Interviewer: The target is a histidine phosphatase family protein from Cyanobacteriota: MSQTIWIARHGNRLDFVRPEWFDTADRRYDPPLSKDGFVQAKQLAQRLKGENIRHIFASPFLRTVQTAHAVAEALDLPLKLEWGICEWLNPEWMSTKPETAPLAELVKKYPRIDLNYQSYLVPQYPEAPESVCLNRAAKTASYLAATFSEDILLVGHGATVLGSTMGFIPGVTDFDIRTPLCCLVKLVRENDQWAIPQSGSHWRIALNGDTSHLDEPISSRTTAWSIK

The starting binder is a nanobody: QVQLQESGGGLVQAGGSLRLSCAVSGITLRYYNLYWYRQAPGKQRELVAIIETFAGPDYADSAKGRFTISRDNTKNTVYLQMDNLKPEDTAVYYCNAYGYAPNYWGQGTQVTVSS

Backbone model:
Amino acid sequence: MSQTIWIARHGNRLDFVRPEWFDTADRRYDPPLSKDGFVQAKQLAQRLKGENIRHIFASPFLRTVQTAHAVAEALDLPLKLEWGICEWLNPEWMSTKPETAPLAELVKKYPRIDLNYQSYLVPQYPEAPESVCLNRAAKTASYLAATFSEDILLVGHGATVLGSTMGFIPGVTDFDIRTPLCCLVKLVRENDQWAIPQSGSHWRIALNGDTSHLDEPISSRTTAWSIK
Amino acid sequence: QVQLQESGGGLVQAGGSLRLSCAVSGITLRYYNLYWYRQAPGKQRELVAIIETFAGPDYADSAKGRFTISRDNTKNTVYLQMDNLKPEDTAVYYCNAYGYAPNYWGQGTQVTVSS
Repeated sequence: MSQTIWIARHGNRLDFVRPEWFDTADRRYDPPLSKDGFVQAKQLAQRLKGENIRHIFASPFLRTVQTAHAVAEALDLPLKLEWGICEWLNPEWMSTKPETAPLAELVKKYPRIDLNYQSYLVPQYPEAPESVCLNRAAKTASYLAATFSEDILLVGHGATVLGSTMGFIPGVTDFDIRTPLCCLVKLVRENDQWAIPQSGSHWRIALNGDTSHLDEPISSRTTAWSIK
Repeated sequence: QVQLQESGGGLVQAGGSLRLSCAVSGITLRYYNLYWYRQAPGKQRELVAIIETFAGPDYADSAKGRFTISRDNTKNTVYLQMDNLKPEDTAVYYCNAYGYAPNYWGQGTQVTVSS
């Protein structure tokens, strides 16, 4: 049975709905999901419930943990936190290294977190140019697919959905991949049993930033409707 | 010091075209989500066009098919090509560079479309 790779972006962010959240935030670079973001996470979970996913990996940022934990609950699976698919540590977005919640704090609210899993890759702040983030996400996704032979789900961010996809499909760019909030990318192995053997496996995109599981489709416009 | 400077506005007859430019300094354009907004007198500011760091362009319904957002990362400049202009497009147009926490705005450029 060929392996399927599922890649998702987190649901809507509280700071997109309420930008004043930044005025009182404990961790200004680690916003949680908005109320509608939790609804989207549940819709994503319901969409994936019938799939044969055996391992769930998420960025350790709160919004991706919250999104992935909804899926973990629906699938009755543990959640593995993987820094290799974390947000782009962009020094122009983040004037200092971003702080996220300690693992001990997260596990109290998100008990499906697998405390025995250790990240394959921990990126160094800052990450510039963007290819640094894209490359480490690609390496991480390739590693996880090679290490965990069953179907896997990666829950990340816009940059790391693209970067993870690049780990399987050479030459993919931001013009090729849609990354709306709470979208799904589905990668399947190309059945090339009739082809001349070549190095590596071939993958194809079966779903490209799909949002059909959401009641209201989220576009790039939705991510940009912050105030002012 | 971050600066966004819009230019290219002015008076144009209905059916005409304008190209707005937003010259950006103090940041790396490629690293930001880029937006054009507009505000007509007595109205709320509305989003017109988007180009994100890892997604292609998108447009408000009122702009689709008539407006094109683009960027030139080597010139650190974002553009809005506006074709088939209508009197209801009359507004101050603002360039915005958004990095989630950091959020930079230009001063605006006036576009006036006469009937």

Where do they meet?

Designer: Every structure and binding verdict here comes from computation rather than experiment. Numbering runs sequentially along each chain, not by an antibody scheme. The binder's CDR1 lies along a target loop carrying Trp88, Glu92 and Trp93. CDR2 reaches target Glu130, Ala159, Leu162 and Arg221, while CDR3 meets target Arg13, Phe16, Phe22 and Tyr29.

Interviewer: Call the best design so far the baseline. How does the replacement Phe54Tyr, in CDR2, compare with it?

Designer: It probably outperforms the baseline, and is carried forward. Phenylalanine rests against target Trp88, Glu130, Leu134, Ala159 and Leu162. Tyrosine trades Trp88 and Leu134 for Gly158, and hydrogen-bonds to Glu130 and, through backbone, to Thr179. A ring with a polar tip seems to suit this partly greasy, partly charged pocket.

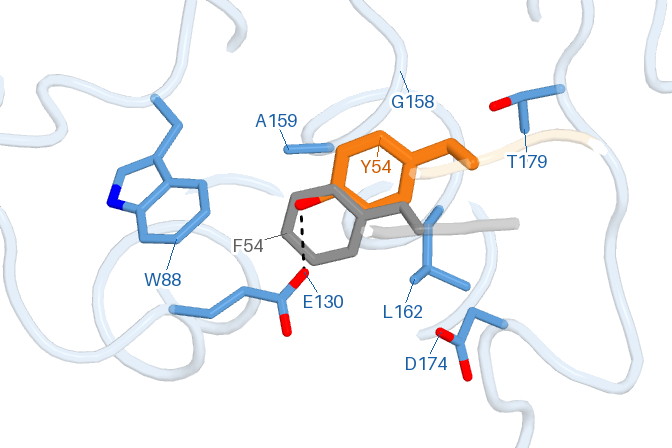
Phe54Tyr near target Glu130, Ala159 and Thr179, with the old side chain gray, the new one orange and target residues blue. These views use one predicted model apiece and draw its polar contacts as dashes; the text counts only contacts that most of the models share.

Interviewer: Do Ile27Thr in CDR1, plus Gly56Leu and Tyr59Pro in CDR2, leave the target bound more firmly?

Designer: No, far less firmly, by prediction. The original residues only graze target Glu92, Arg178 and Ser219, respectively, and the variant has no reliable placement. Losing glycine and introducing proline could both strain CDR2, but no replacement can be singled out.

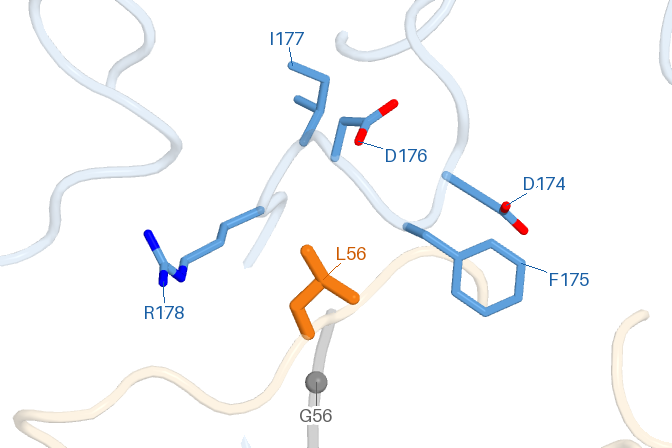
Gly56Leu beside target residues Asp174 through Arg178.

Interviewer: Claim: the CDR3 variant Ala101Gly and the baseline bind about equally. True or false?

Designer: True, as modelled, so the baseline stays. Alanine touches target Phe22 and Tyr29, whereas glycine only brushes Phe22. The methyl group apparently contributes little.

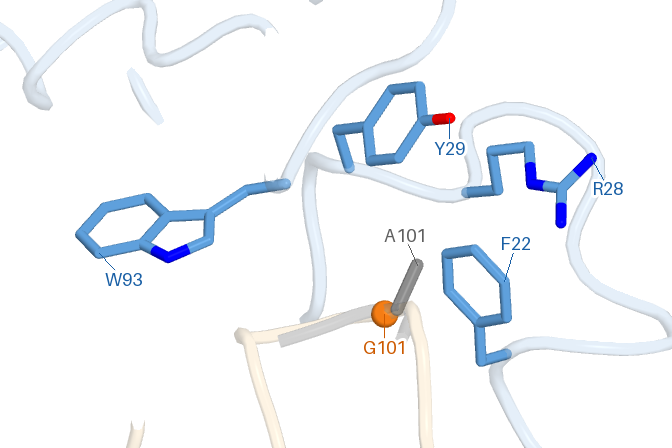
Ala101Gly near target Phe22 and Tyr29.

Interviewer: Should Glu52Gln and Tyr54Phe in CDR2, with Tyr98Arg in CDR3, go into affinity maturation?

Designer: No, they are predicted to undermine binding severely. Glutamine gives up Glu52's salt bridges to target Arg9 and Arg221, and phenylalanine loses the hydrogen bonds to target Glu130 and Thr179. Arginine abandons Tyr98's hydrogen bond to target Asp15 and its contacts with Phe16, Phe22 and Trp225. The binder also shifts. The first trial argues against Phe54, but the blame here may be shared.

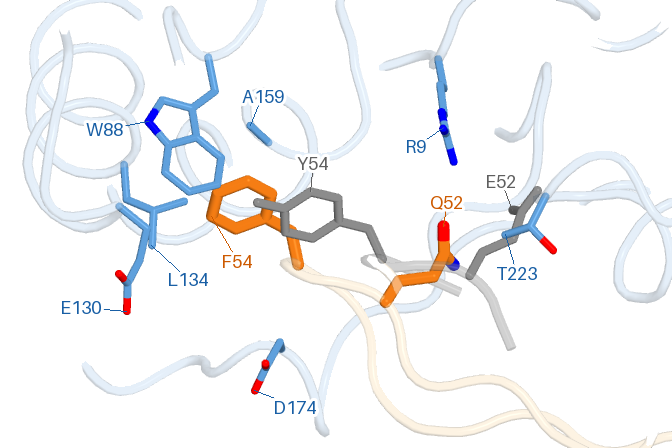
Tyr54Phe and Glu52Gln near target Arg9, Trp88 and Glu130.

Interviewer: Evaluate Gly56Tyr, in CDR2, against the baseline.

Designer: It probably underperforms. Glycine hardly reaches target Arg178, while tyrosine lies against it and forms a hydrogen bond, so the contacts don't explain the decline. Perhaps the loop needs glycine's backbone freedom.

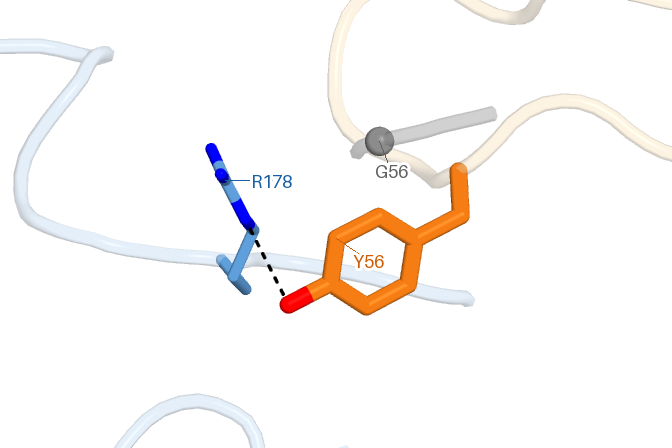
Gly56Tyr beside target Arg178.

Interviewer: Does Tyr31Arg, in CDR1, give a firmer hold?

Designer: No, the predicted hold is much weaker. Tyrosine lies against target Trp88 and Glu92, with a backbone hydrogen bond to Trp93. Arginine keeps that bond and the Trp88 contact, and adds a salt bridge to Glu92. However, binder Tyr32 loses a hydrogen bond to that same glutamate. A flexible charged chain may be a poor substitute for a ring here.

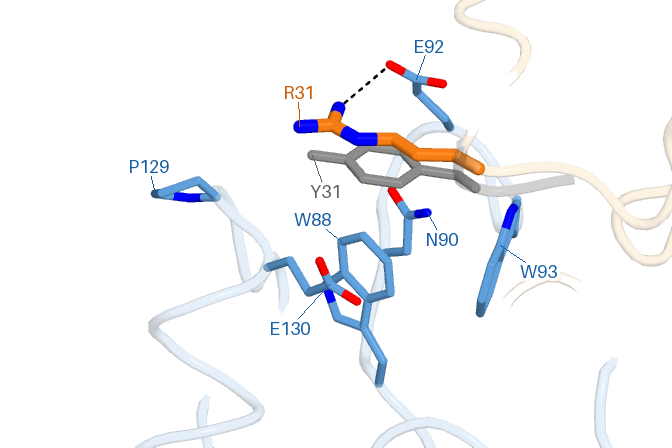
Tyr31Arg near target Trp88, Glu92 and Trp93.

Interviewer: True or false: with Asn96Asp, Gly99His and Pro102His in CDR3, binding is about equal to the baseline's?

Designer: True in the prediction, and they aren't kept. Position 96 skims target Trp225 either way. His99 makes fuller contact with target Trp93 than glycine does, and His102 keeps proline's contact there while hydrogen-bonding to its backbone. Meanwhile, binder Tyr32 loses Trp93 and Ala101 loses target Tyr29, so gains and losses may cancel.

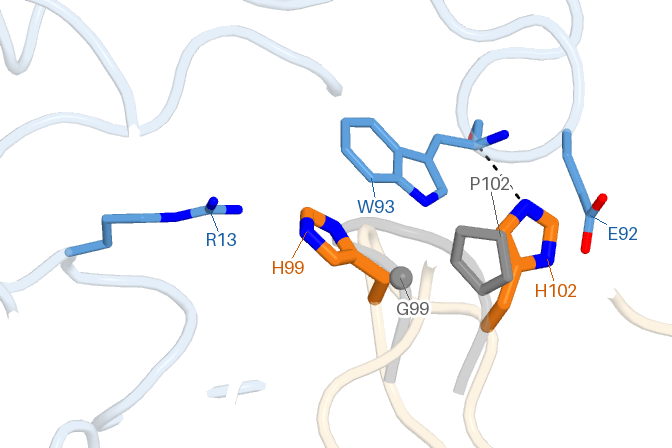
Pro102His and Gly99His near target Arg13, Glu92 and Trp93.

Interviewer: Should Thr28Asp in CDR1, with Tyr98His and Asn103Glu in CDR3, be taken forward?

Designer: No, they seem to undermine modelled binding badly. In the baseline, Thr28 hydrogen-bonds to target Glu92, Tyr98 links target Asp15 with the nearby aromatics, and Asn103 just brushes target Trp225. The variant cannot be placed with confidence. Aspartate might repel Glu92, though this trial doesn't isolate it.

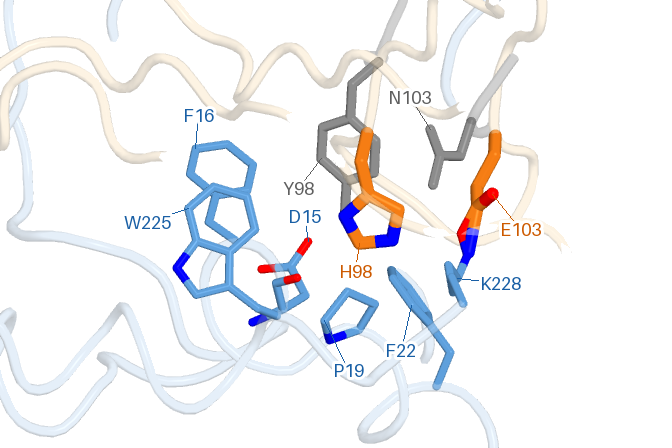
Tyr98His and Asn103Glu near target Asp15, Phe16, Phe22 and Trp225.

Interviewer: How does Thr53Ile, in CDR2, measure up?

Designer: It probably outperforms the baseline, and joins Tyr54 in the new one. Threonine scarcely meets target Asp174, whereas isoleucine settles against target Trp93. Covering that ring with a nonpolar side chain plausibly outweighs binder Tyr35's lost contact with target Trp225.

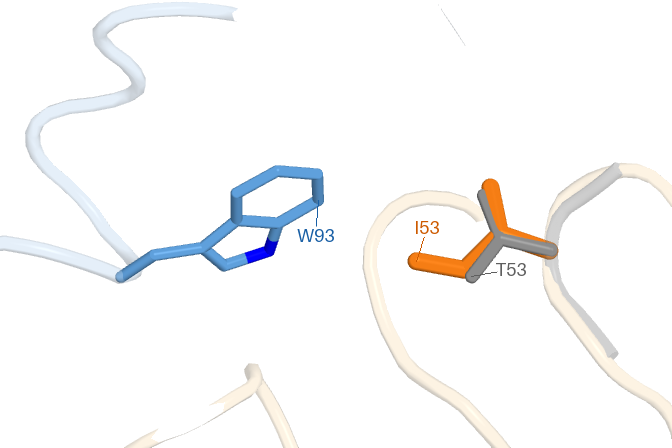
Thr53Ile beside target Trp93.

Interviewer: Is the target held more firmly with Thr28Tyr, in CDR1?

Designer: No, far less firmly, the prediction says. Threonine hydrogen-bonds to target Glu92 through both backbone and side chain. Tyrosine makes only glancing contact, and binder Tyr32 stops nestling against that glutamate. The long ring presumably cannot put its hydroxyl where threonine does.

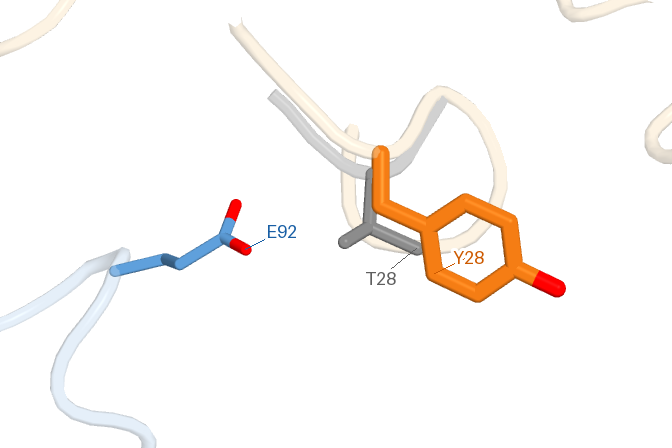
Thr28Tyr beside target Glu92.

Interviewer: Claim: Tyr100Ser, in CDR3, leaves binding about the same. True or false?

Designer: True, as computed, so the baseline keeps tyrosine. The ring contacts target Arg13, Phe16 and Trp93. Serine retains Trp93 and hydrogen-bonds to Arg13 through backbone and side chain, which may compensate for the lost bulk.

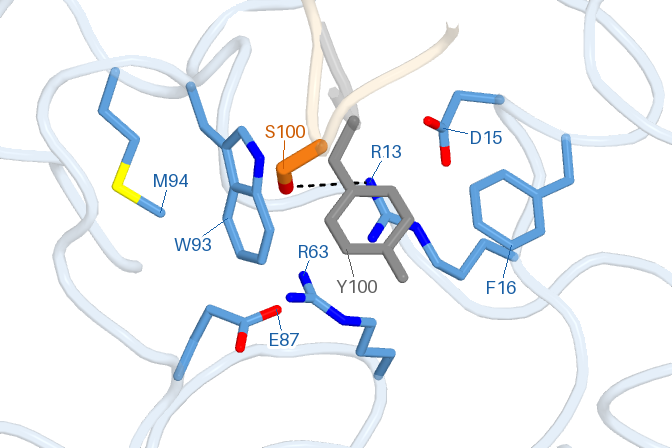
Tyr100Ser near target Arg13, Phe16 and Trp93.

Interviewer: Does Ile27Asn, in CDR1, belong in affinity maturation?

Designer: No, it is expected to weaken binding greatly. Isoleucine only grazes target Glu92, and asparagine gains a hydrogen bond to it. But binder Thr28 loses both its bonds to that residue, and Tyr32 loses one to its backbone. Isoleucine may hold CDR1 in shape for its neighbors, which would also fit the earlier trial containing Ile27Thr.

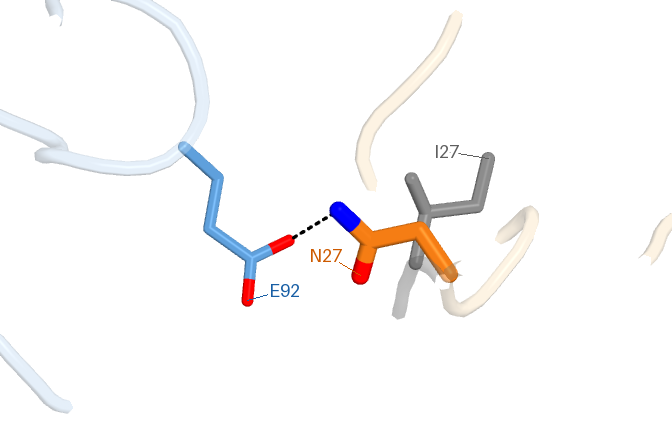
Ile27Asn beside target Glu92.

Interviewer: Evaluate Tyr98Ser, in CDR3.

Designer: It probably falls far below the baseline. Tyrosine hydrogen-bonds to target Asp15 and leans on Phe16 and Phe22, while serine makes no lasting contact. Binder Tyr100, Ala101 and Pro102 each lose a contact too, although Tyr100 finds others. This suggests Tyr98 anchors the loop, and a hydroxyl without the ring's reach is not enough.

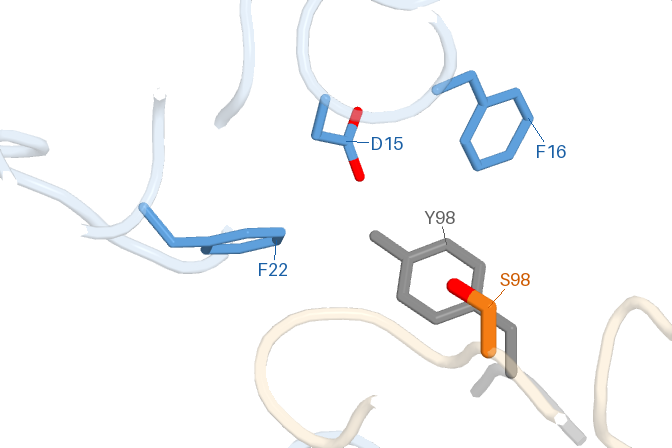
Tyr98Ser near target Asp15, Phe16 and Phe22.

Interviewer: Do Tyr31Val in CDR1, with Tyr98Phe and Ala101Gly in CDR3, tighten the grip?

Designer: No, the modelled grip is far looser. Valine keeps Tyr31's target partners, yet binder Tyr32 loses its hydrogen bonds to target Glu92. Phenylalanine touches target Phe16 and Trp225 but gives up Phe22 and the Asp15 bond. Glycine again only brushes Phe22. It was neutral alone on an earlier baseline, so suspicion falls on the tyrosine replacements, without separating them.

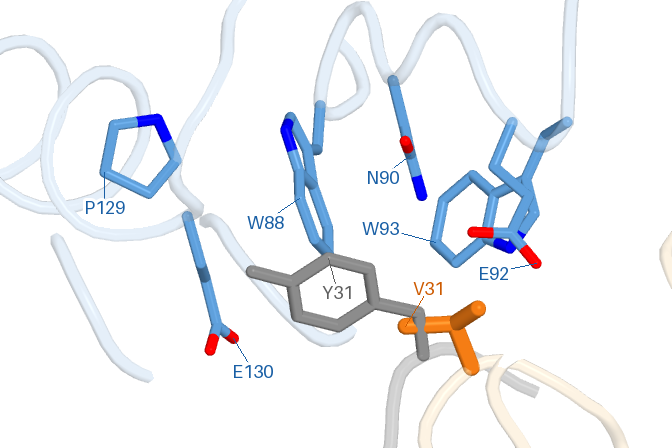
Tyr31Val near target Trp88, Glu92 and Trp93.

Interviewer: True or false: Thr28Tyr, Tyr54Leu and Tyr98Val, one in each CDR, together match the baseline?

Designer: False, the variant is predicted to bind far worse. Tyr28 loses threonine's bonds to target Glu92. Leu54 occupies the pocket by target Trp88 and Ala159 without bonding to Glu130 or Thr179, and Val98 retains only target Phe16. The binder shifts, picking up target Ile218. Thr28Tyr is very damaging alone, so the cost of the other two is unclear.

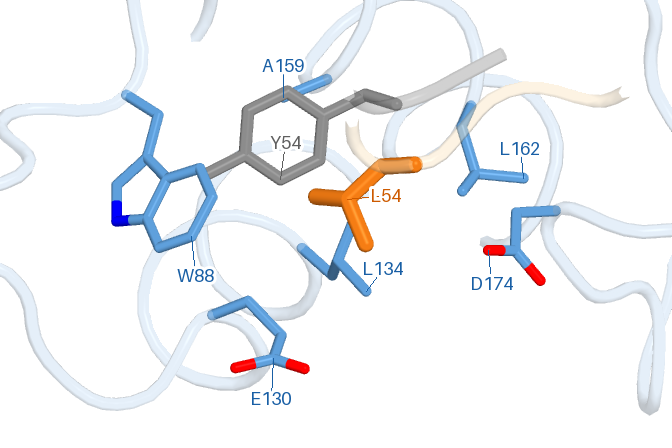
Tyr54Leu near target Trp88, Glu130 and Ala159, with the old binder laid onto the new pose.

Interviewer: Should Asn33Asp in CDR1, with Gly99Met and Ala101Asp in CDR3, go into affinity maturation?

Designer: Yes, they seem to boost predicted binding, and become the baseline. Asn33 hardly touches target Phe16, but aspartate forms a salt bridge with target Arg221. Met99 covers target Trp93, which glycine only skims, and makes a backbone hydrogen bond to Arg13. Asp101 keeps alanine's contact with target Phe22 and trades Tyr29 for a salt bridge to Arg28. Binder Ile53, however, loses its Trp93 contact. Pairing acids with arginines plausibly helps, but the credit belongs to the set.

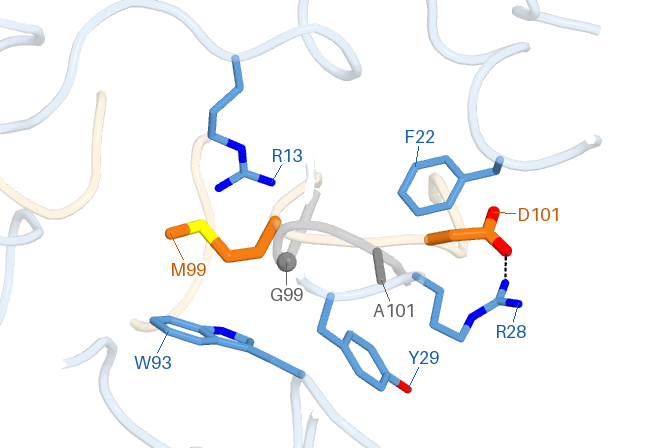
Ala101Asp and Gly99Met near target Arg13, Phe22, Arg28 and Trp93.

Interviewer: Which design is best overall?

Designer: That one, carrying Asn33Asp, Thr53Ile, Phe54Tyr, Gly99Met and Ala101Asp. It is predicted to bind far better than the starting nanobody, with a confidently modelled interface. Its sequence is: QVQLQESGGGLVQAGGSLRLSCAVSGITLRYYDLYWYRQAPGKQRELVAIIEIYAGPDYADSAKGRFTISRDNTKNTVYLQMDNLKPEDTAVYYCNAYMYDPNYWGQGTQVTVSS

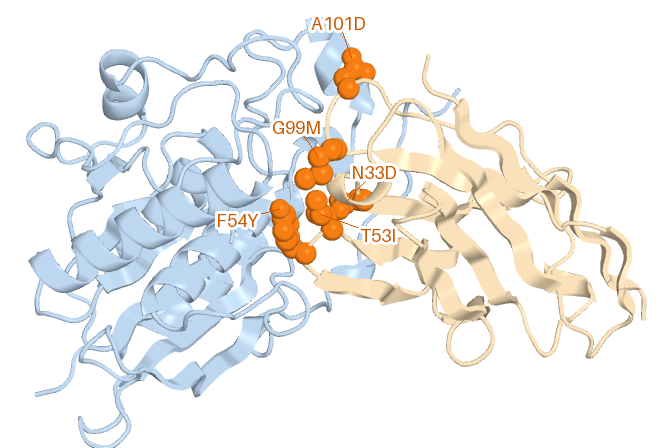
The whole final complex, with the target pale blue, the binder pale orange and side chains that differ from the start as orange spheres.

Interviewer: What does this target want from a binder?

Designer: The predictions favor a CDR1 that preserves the hydrogen bonds to target Glu92: small, polar Thr28 and aromatic Tyr32, supported by Ile27 and Tyr31. They favor tyrosine at binder positions 54 and 98, where a ring meets nonpolar surface and a hydroxyl can reach target Glu130 or Asp15. Nonpolar side chains near target Trp93 also fare well, as with Ile53 and possibly Met99. Acids facing target Arg221 and Arg28, at binder positions 33, 52 and 101, look suitable, though none is tested alone.

Binder positions 100 and 101 tolerate smaller residues. The predictions disfavor bulk at 28 or 56, polar residues at 27, arginine at 31 and shrinking Tyr98. Above all, they discourage gaining a new contact at the expense of the existing bonds to target Glu92.